The target was a DUF7882 domain-containing protein from Agromyces.

Target sequence: MGTLHVGRITRIDLPDIVLAHVHAVVIAKLRIHEPVLVGWISPEGHRDEVLVHPTMPVVVNYDADDRIGLVRDWLERLMRSANGVGGLQLTPEAIEELAAIGGTRVDAGAPAPAS

Starting binder sequence: GPEQFAQFIEGVLLYIVAGASFDTDAGIDEILDAYVPYYDVSPEEREQTREILQTLRDYRDGRKSDDDLAEVVRFLRRHGVADGVIVLIINHLN

Here is the predicted structure of the unmutated complex.
Amino acid sequence: MGTLHVGRITRIDLPDIVLAHVHAVVIAKLRIHEPVLVGWISPEGHRDEVLVHPTMPVVVNYDADDRIGLVRDWLERLMRSANGVGGLQLTPEAIEELAAIGGTRVDAGAPAPAS
Amino acid sequence: GPEQFAQFIEGVLLYIVAGASFDTDAGIDEILDAYVPYYDVSPEEREQTREILQTLRDYRDGRKSDDDLAEVVRFLRRHGVADGVIVLIINHLN
């Protein structure tokens, strides 16, 4: 389990593979001056949300030292959510689905010149 | 057609994400010329893509700002480039 830190107080525990994809999407949004709403279920069972602004520090801590490959289809799904009104909703179900991609995580390989 | 242009841009960007160098204009032209024969893109569309790659190089190198990157992203979105490819290229430039 890794941790996404937003601002001073917000901490969201995520499996390392999920953390990598969420972080990639958040960084992409903030680089182009777009805030992103992030929602999750707290350990106490509450629905929590944070609106991440480009001025907020975002820090990631991974549990494992292994490099994590990004999967294009998951980035697409997460970015589509991030662009929507509801933002990134990191429900237990969404986290489990994303975490299951660990065995097929290399998707950023070189494409052929033709498709 | 519009779908072919999006696929051309995506192929070019994914090649860069995979490690193709775009440090020089000659390198950019080599990348574009590798993909042009396989897509139905106009000379204008090739030139627009060339300008995008020059902007992304300048952004990576610190000569252009997050505002310039945002303009590129608006172009990519307008032409139907997949969000996953957009996230990948932005993260690659870091």

All structures and outcomes described here were computed, and none was measured in an experiment.

## Variant 1

The binder received asparagine in place of His79, which had no steady target contact, and proline in place of Asp83. That aspartate, in helix 5, lay against the target's Met79 and hydrogen-bonded to its Asn83 and, through the backbone, to its similarly charged Glu76. Computed binding went down sharply. No reliable binding arrangement emerged, and either substitution could have been responsible.

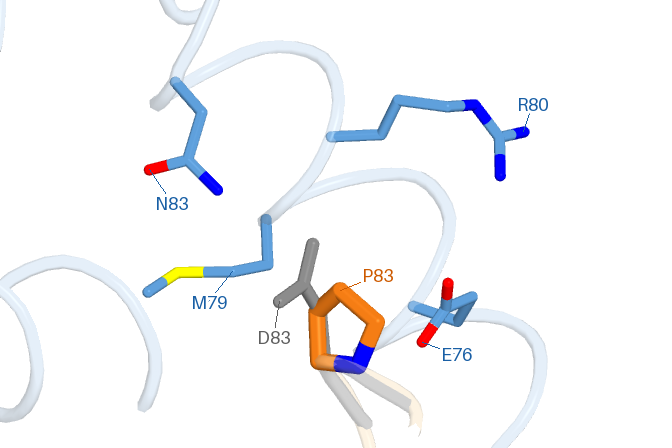
Proline in place of binder Asp83 near target Glu76, Met79, Arg80 and Asn83, with the old side chain gray, the new one orange and the target's residues blue. These views use one predicted model apiece and draw its polar contacts as dashes; the description keeps to bonds found in a majority of the models.

## Variant 2

Glutamate went in place of the binder's Asp83, beside target Glu76, and asparagine in place of Val85, which grazed target Arg72. This variant ranked far worse than its parent, the starting design, and its placement was uncertain. Asparagine may have weakened helix 5, or the longer acid may have met more repulsion from Glu76.

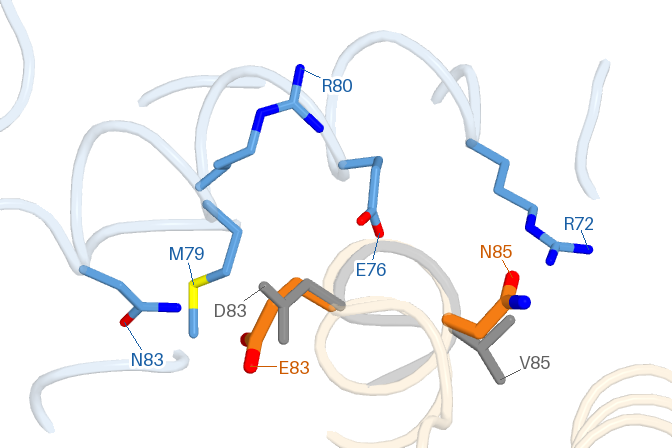
Binder Glu83 and Asn85 with target Arg72, Glu76 and Met79.

## Variant 3

The binder took valine in place of Ala82, asparagine in place of Gly84 and alanine in place of Val87. Ala82 had skimmed target Arg72 and Glu76, Gly84 had made a backbone hydrogen bond to Glu76, and Val87 had nestled among target Ala24, Val25, Ala28, Leu75 and Met79. The combination was predicted to diminish binding greatly, with no dependable fit. Alanine probably left that hydrophobic patch underfilled, though the other substitutions may have contributed.

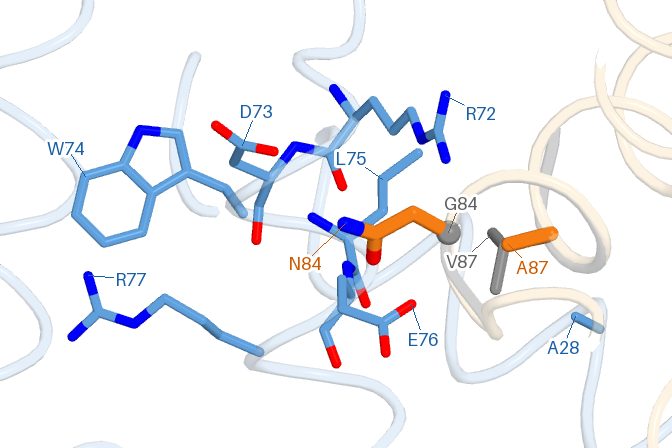
Binder Ala87 and Asn84 with target Ala28, Arg72, Leu75 and Glu76.

## Variant 4

Phenylalanine was put in place of the binder's Asp66, which rested on target Arg31 and His33 from helix 4, and glutamine in place of Asn94, which hydrogen-bonded to Arg31. The variant came out behind in the prediction, and its contacts could not be trusted. Both larger side chains might have fitted poorly around Arg31.

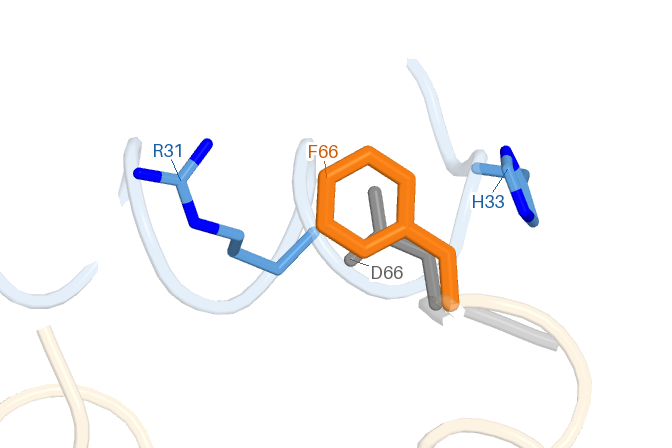
Binder Phe66 with target Arg31 and His33.

## Variant 5

This binder carried arginine in place of Leu14, serine in place of Ala82 and alanine in place of Val87. The first two original residues had brushed target Arg72, while Val87 had covered the hydrophobic patch. A much weaker binder was expected, and no clear docking position appeared. Shrinking Val87 was again a suspect, as was adding a positive charge near Arg72.

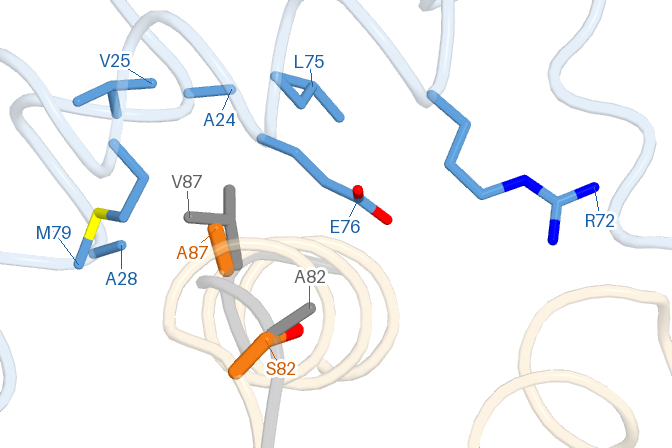
Binder Ala87 and Ser82 with target Ala24, Val25, Ala28, Leu75 and Met79.

## Variant 6

The binder gained lysine in place of Tyr35 and tyrosine in place of Asp83, the neighbor of target Glu76 and Met79. From helix 2, Tyr35 had leaned on target Ala112 and Pro113 and hydrogen-bonded to the Ala112 backbone. Computed binding went down, and the arrangement became doubtful. Aromatic rings pack well against proline, so losing Tyr35 was one plausible cause.

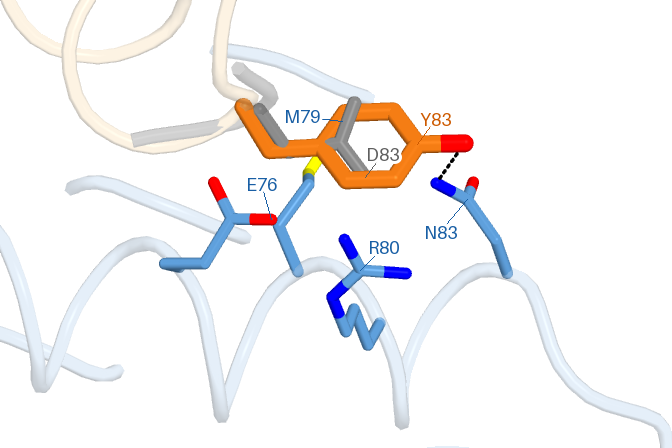
Binder Tyr83 with target Glu76, Met79, Arg80 and Asn83.

## Variant 7

Asparagine stood in place of the binder's Asp66, next to target Arg31 and His33, and tyrosine in place of Gly84, which had offered only its backbone hydrogen bond to target Glu76. The variant ranked better and became the parent.

Tyr84 kept that bond and settled against target Arg72, Leu75 and Glu76. Asn66 retained the old packing and added a hydrogen bond to the Arg31 backbone, as an amide can by donating a hydrogen. Together these gains apparently outweighed the loss of a salt bridge between binder Glu10 and target Arg72.

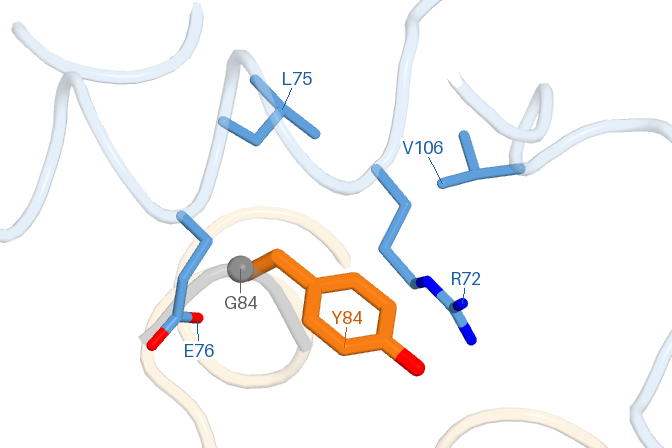
Binder Tyr84 with target Arg72, Leu75, Glu76 and Val106.

## Variant 8

The substitutions were alanine in place of the binder's Gly11, which had no lasting target contact, and proline in place of Asp83, still beside target Glu76 and Met79. The pair was predicted to boost binding, and both were carried forward.

Pro83 gave up the backbone hydrogen bond but shed the charge repulsion and packed against target Glu76, Met79 and Arg80. Ala11 made no steady contact, though it may have stabilized helix 1. Proline's effect in variant 1 had evidently depended on the accompanying substitution or the different parent.

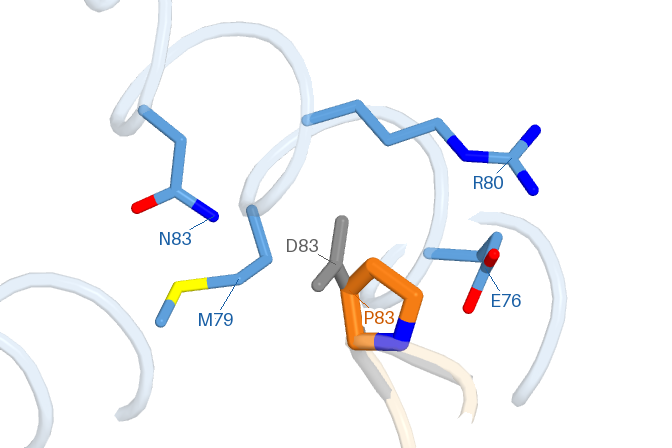
Binder Pro83 with target Glu76, Met79 and Arg80.

## Variant 9

Valine was introduced in place of the binder's Leu69, which pressed on target Ile32, and lysine in place of Ala82, a loop residue just reaching target Glu76. The result was expected to be a weaker binder. Val69 scarcely reached Ile32, and Lys82 only grazed Glu76. The shorter side chain at 69 likely cost hydrophobic contact, even though binder Tyr59 newly met target Arg31.

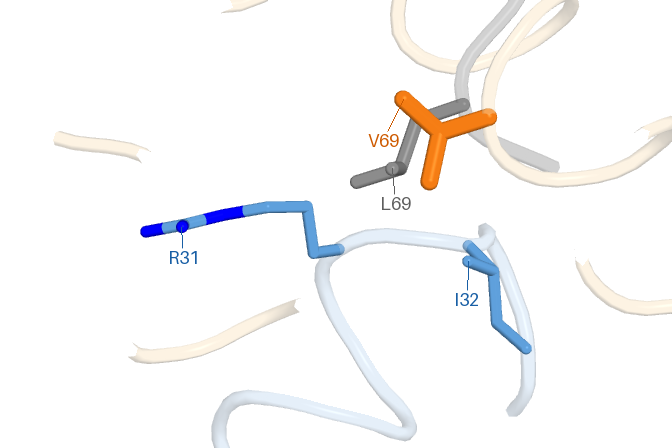
Binder Val69 with target Arg31 and Ile32.

## Variant 10

Helix 5 of the binder received isoleucine in place of Val87 and tryptophan in place of Ile90. Val87 had contacted target Ala24, Val25, Ala28 and Met79, while Ile90 had lain against target Ala28 and Arg31, with a backbone hydrogen bond to the latter. The variant fell far behind in the prediction, without a credible fit. Extra bulk may have crowded the surface around Ala28.

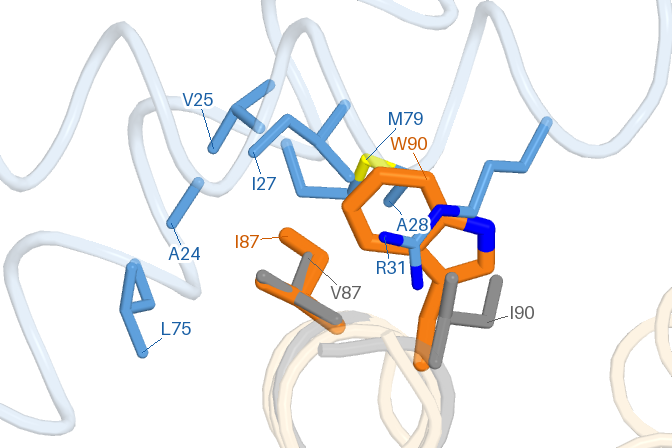
Binder Ile87 and Trp90 with target Ala24, Val25, Ala28 and Arg31.

## Variant 11

The binder had glutamate in place of Tyr35, alanine in place of Leu69 and glutamine in place of Tyr84. The original residues had covered, respectively, the target's Pro111 to Pro113, its Ile32, and its Arg72, Leu75 and Glu76. Computed binding dropped steeply, and the binder's position was unresolved. Removing nonpolar surface at three sites was probably too costly.

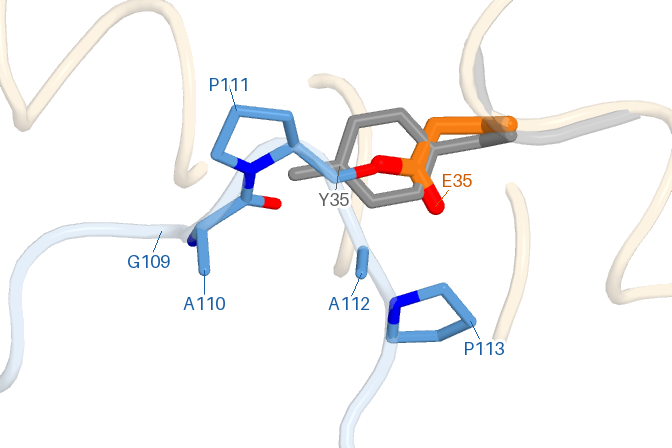
Binder Glu35 with target Pro111, Ala112 and Pro113.

## Variant 12

Isoleucine went in place of the binder's Leu14, which skimmed target Gly109, and aspartate in place of Ile90, the partner of target Ala28 and Arg31. This variant ranked much worse and had no trustworthy placement. Although aspartate could in principle pair with Arg31, the site seemed to need nonpolar packing.

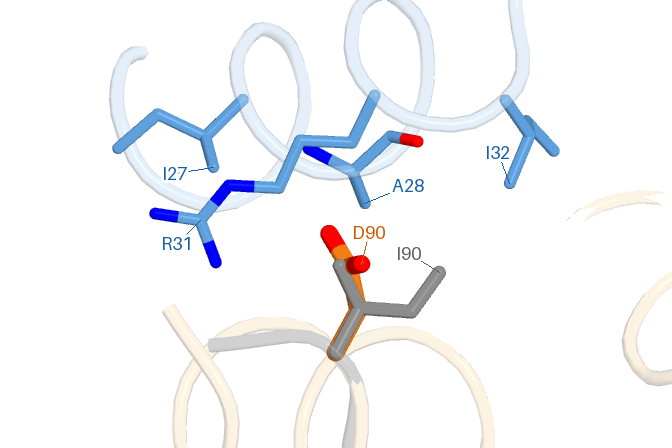
Binder Asp90 with target Ala28 and Arg31.

## Variant 13

The binder took lysine in place of Gln7, valine in place of Thr49 and alanine in place of Tyr84. Only Tyr84 had held steady contacts, with target Arg72, Leu75 and Glu76. These substitutions were predicted to diminish binding severely, leaving the arrangement unclear. Losing the ring was the likeliest cause, although the earliest parent had docked with only glycine there.

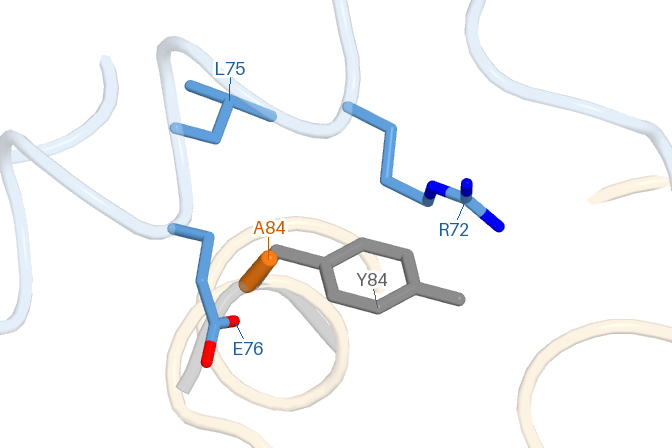
Binder Ala84 with target Arg72, Leu75 and Glu76.

## Variant 14

Glutamine was used in place of the binder's Ile90, against target Ala28 and Arg31, and aspartate in place of Asn91, which touched target Ala24 and hydrogen-bonded to its backbone. A far weaker binder was expected, with no convincing complex. Glutamine presumably packed less well than isoleucine, and aspartate could not donate a hydrogen bond as asparagine could.

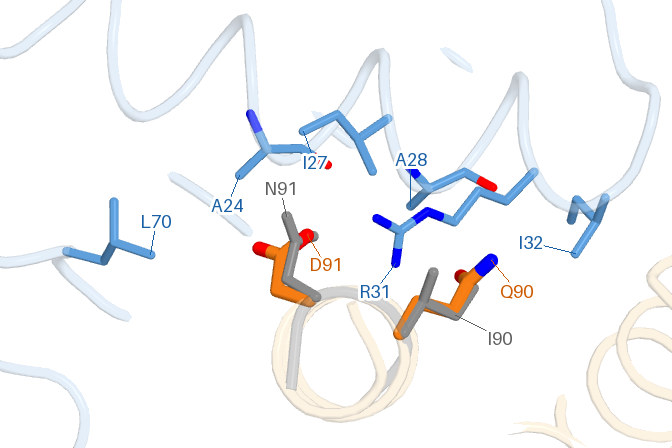
Binder Asp91 and Gln90 with target Ala24, Ala28 and Arg31.

## Variant 15

The binder received asparagine in place of Leu14, aspartate in place of Ser21 and aspartate in place of Pro83. Leu14 had brushed target Gly109, Ser21 had lacked steady contacts, and Pro83 had rested on target Glu76, Met79 and Arg80. The variant came out ahead in the prediction and became the parent.

Asp83 regained its backbone hydrogen bond to Glu76, along with the repulsion, and still met Met79. Neither Asn14 nor Asp21 held a target contact, and binder Tyr35 lost touch with target Pro111. These contacts did not clearly explain the gain.

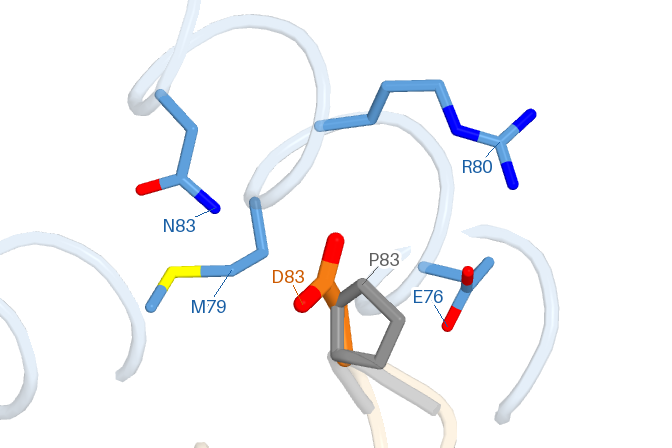
Binder Asp83 with target Glu76, Met79, Arg80 and Asn83.

## Variant 16

Serine went in place of the binder's Thr24 and glutamate in place of Asp33, neither of which had steadily touched the target. Computed binding was essentially unchanged, so the parent was kept. Both conservative replacements likewise stayed clear of the interface.

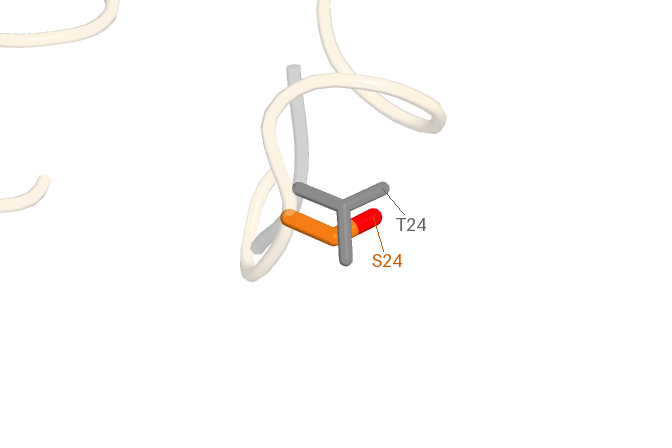
Serine in place of binder Thr24, with no target residue close enough to draw.

## The final design and the target's preferences

Variant 15 was the best overall and ranked far better than the start, with a confidently predicted interface. It carried Ala11, Asn14, Asp21, Asn66 and Tyr84, with position 83 back at aspartate.

Final binder sequence: GPEQFAQFIEAVLNYIVAGADFDTDAGIDEILDAYVPYYDVSPEEREQTREILQTLRDYRDGRKSNDDLAEVVRFLRRHGVADYVIVLIINHLN

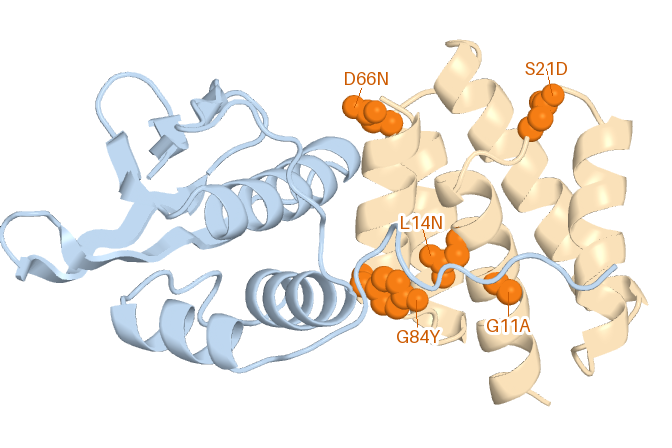
The final complex, with the target pale blue, the binder pale orange and side chains differing from the start as orange spheres.

The predictions favored a binder anchored by helices 4 and 5, though no substitution was tested alone. In helix 5, they favored compact, branched hydrophobic residues, Val87 and Ile90, around target Ala28, and an aromatic Tyr84 across target Arg72, Leu75 and Glu76. Position 83 accepted aspartate or proline, depending on context. In helix 4, Leu69 supplied the reach to cover target Ile32, while in helix 2 the Tyr35 ring met target Pro113.

Around this packing, the preferred designs used asparagines for hydrogen bonds: binder Asn66 and Asn94 to target Arg31, and binder Asn91 to target Ala24. Binder Asp67 and Arg77 also kept polar links to target His33 and Glu34, respectively. The predictions argued against resizing binder Val87, making position 90 bulky or polar, shortening Leu69, or removing the rings at 35 and 84.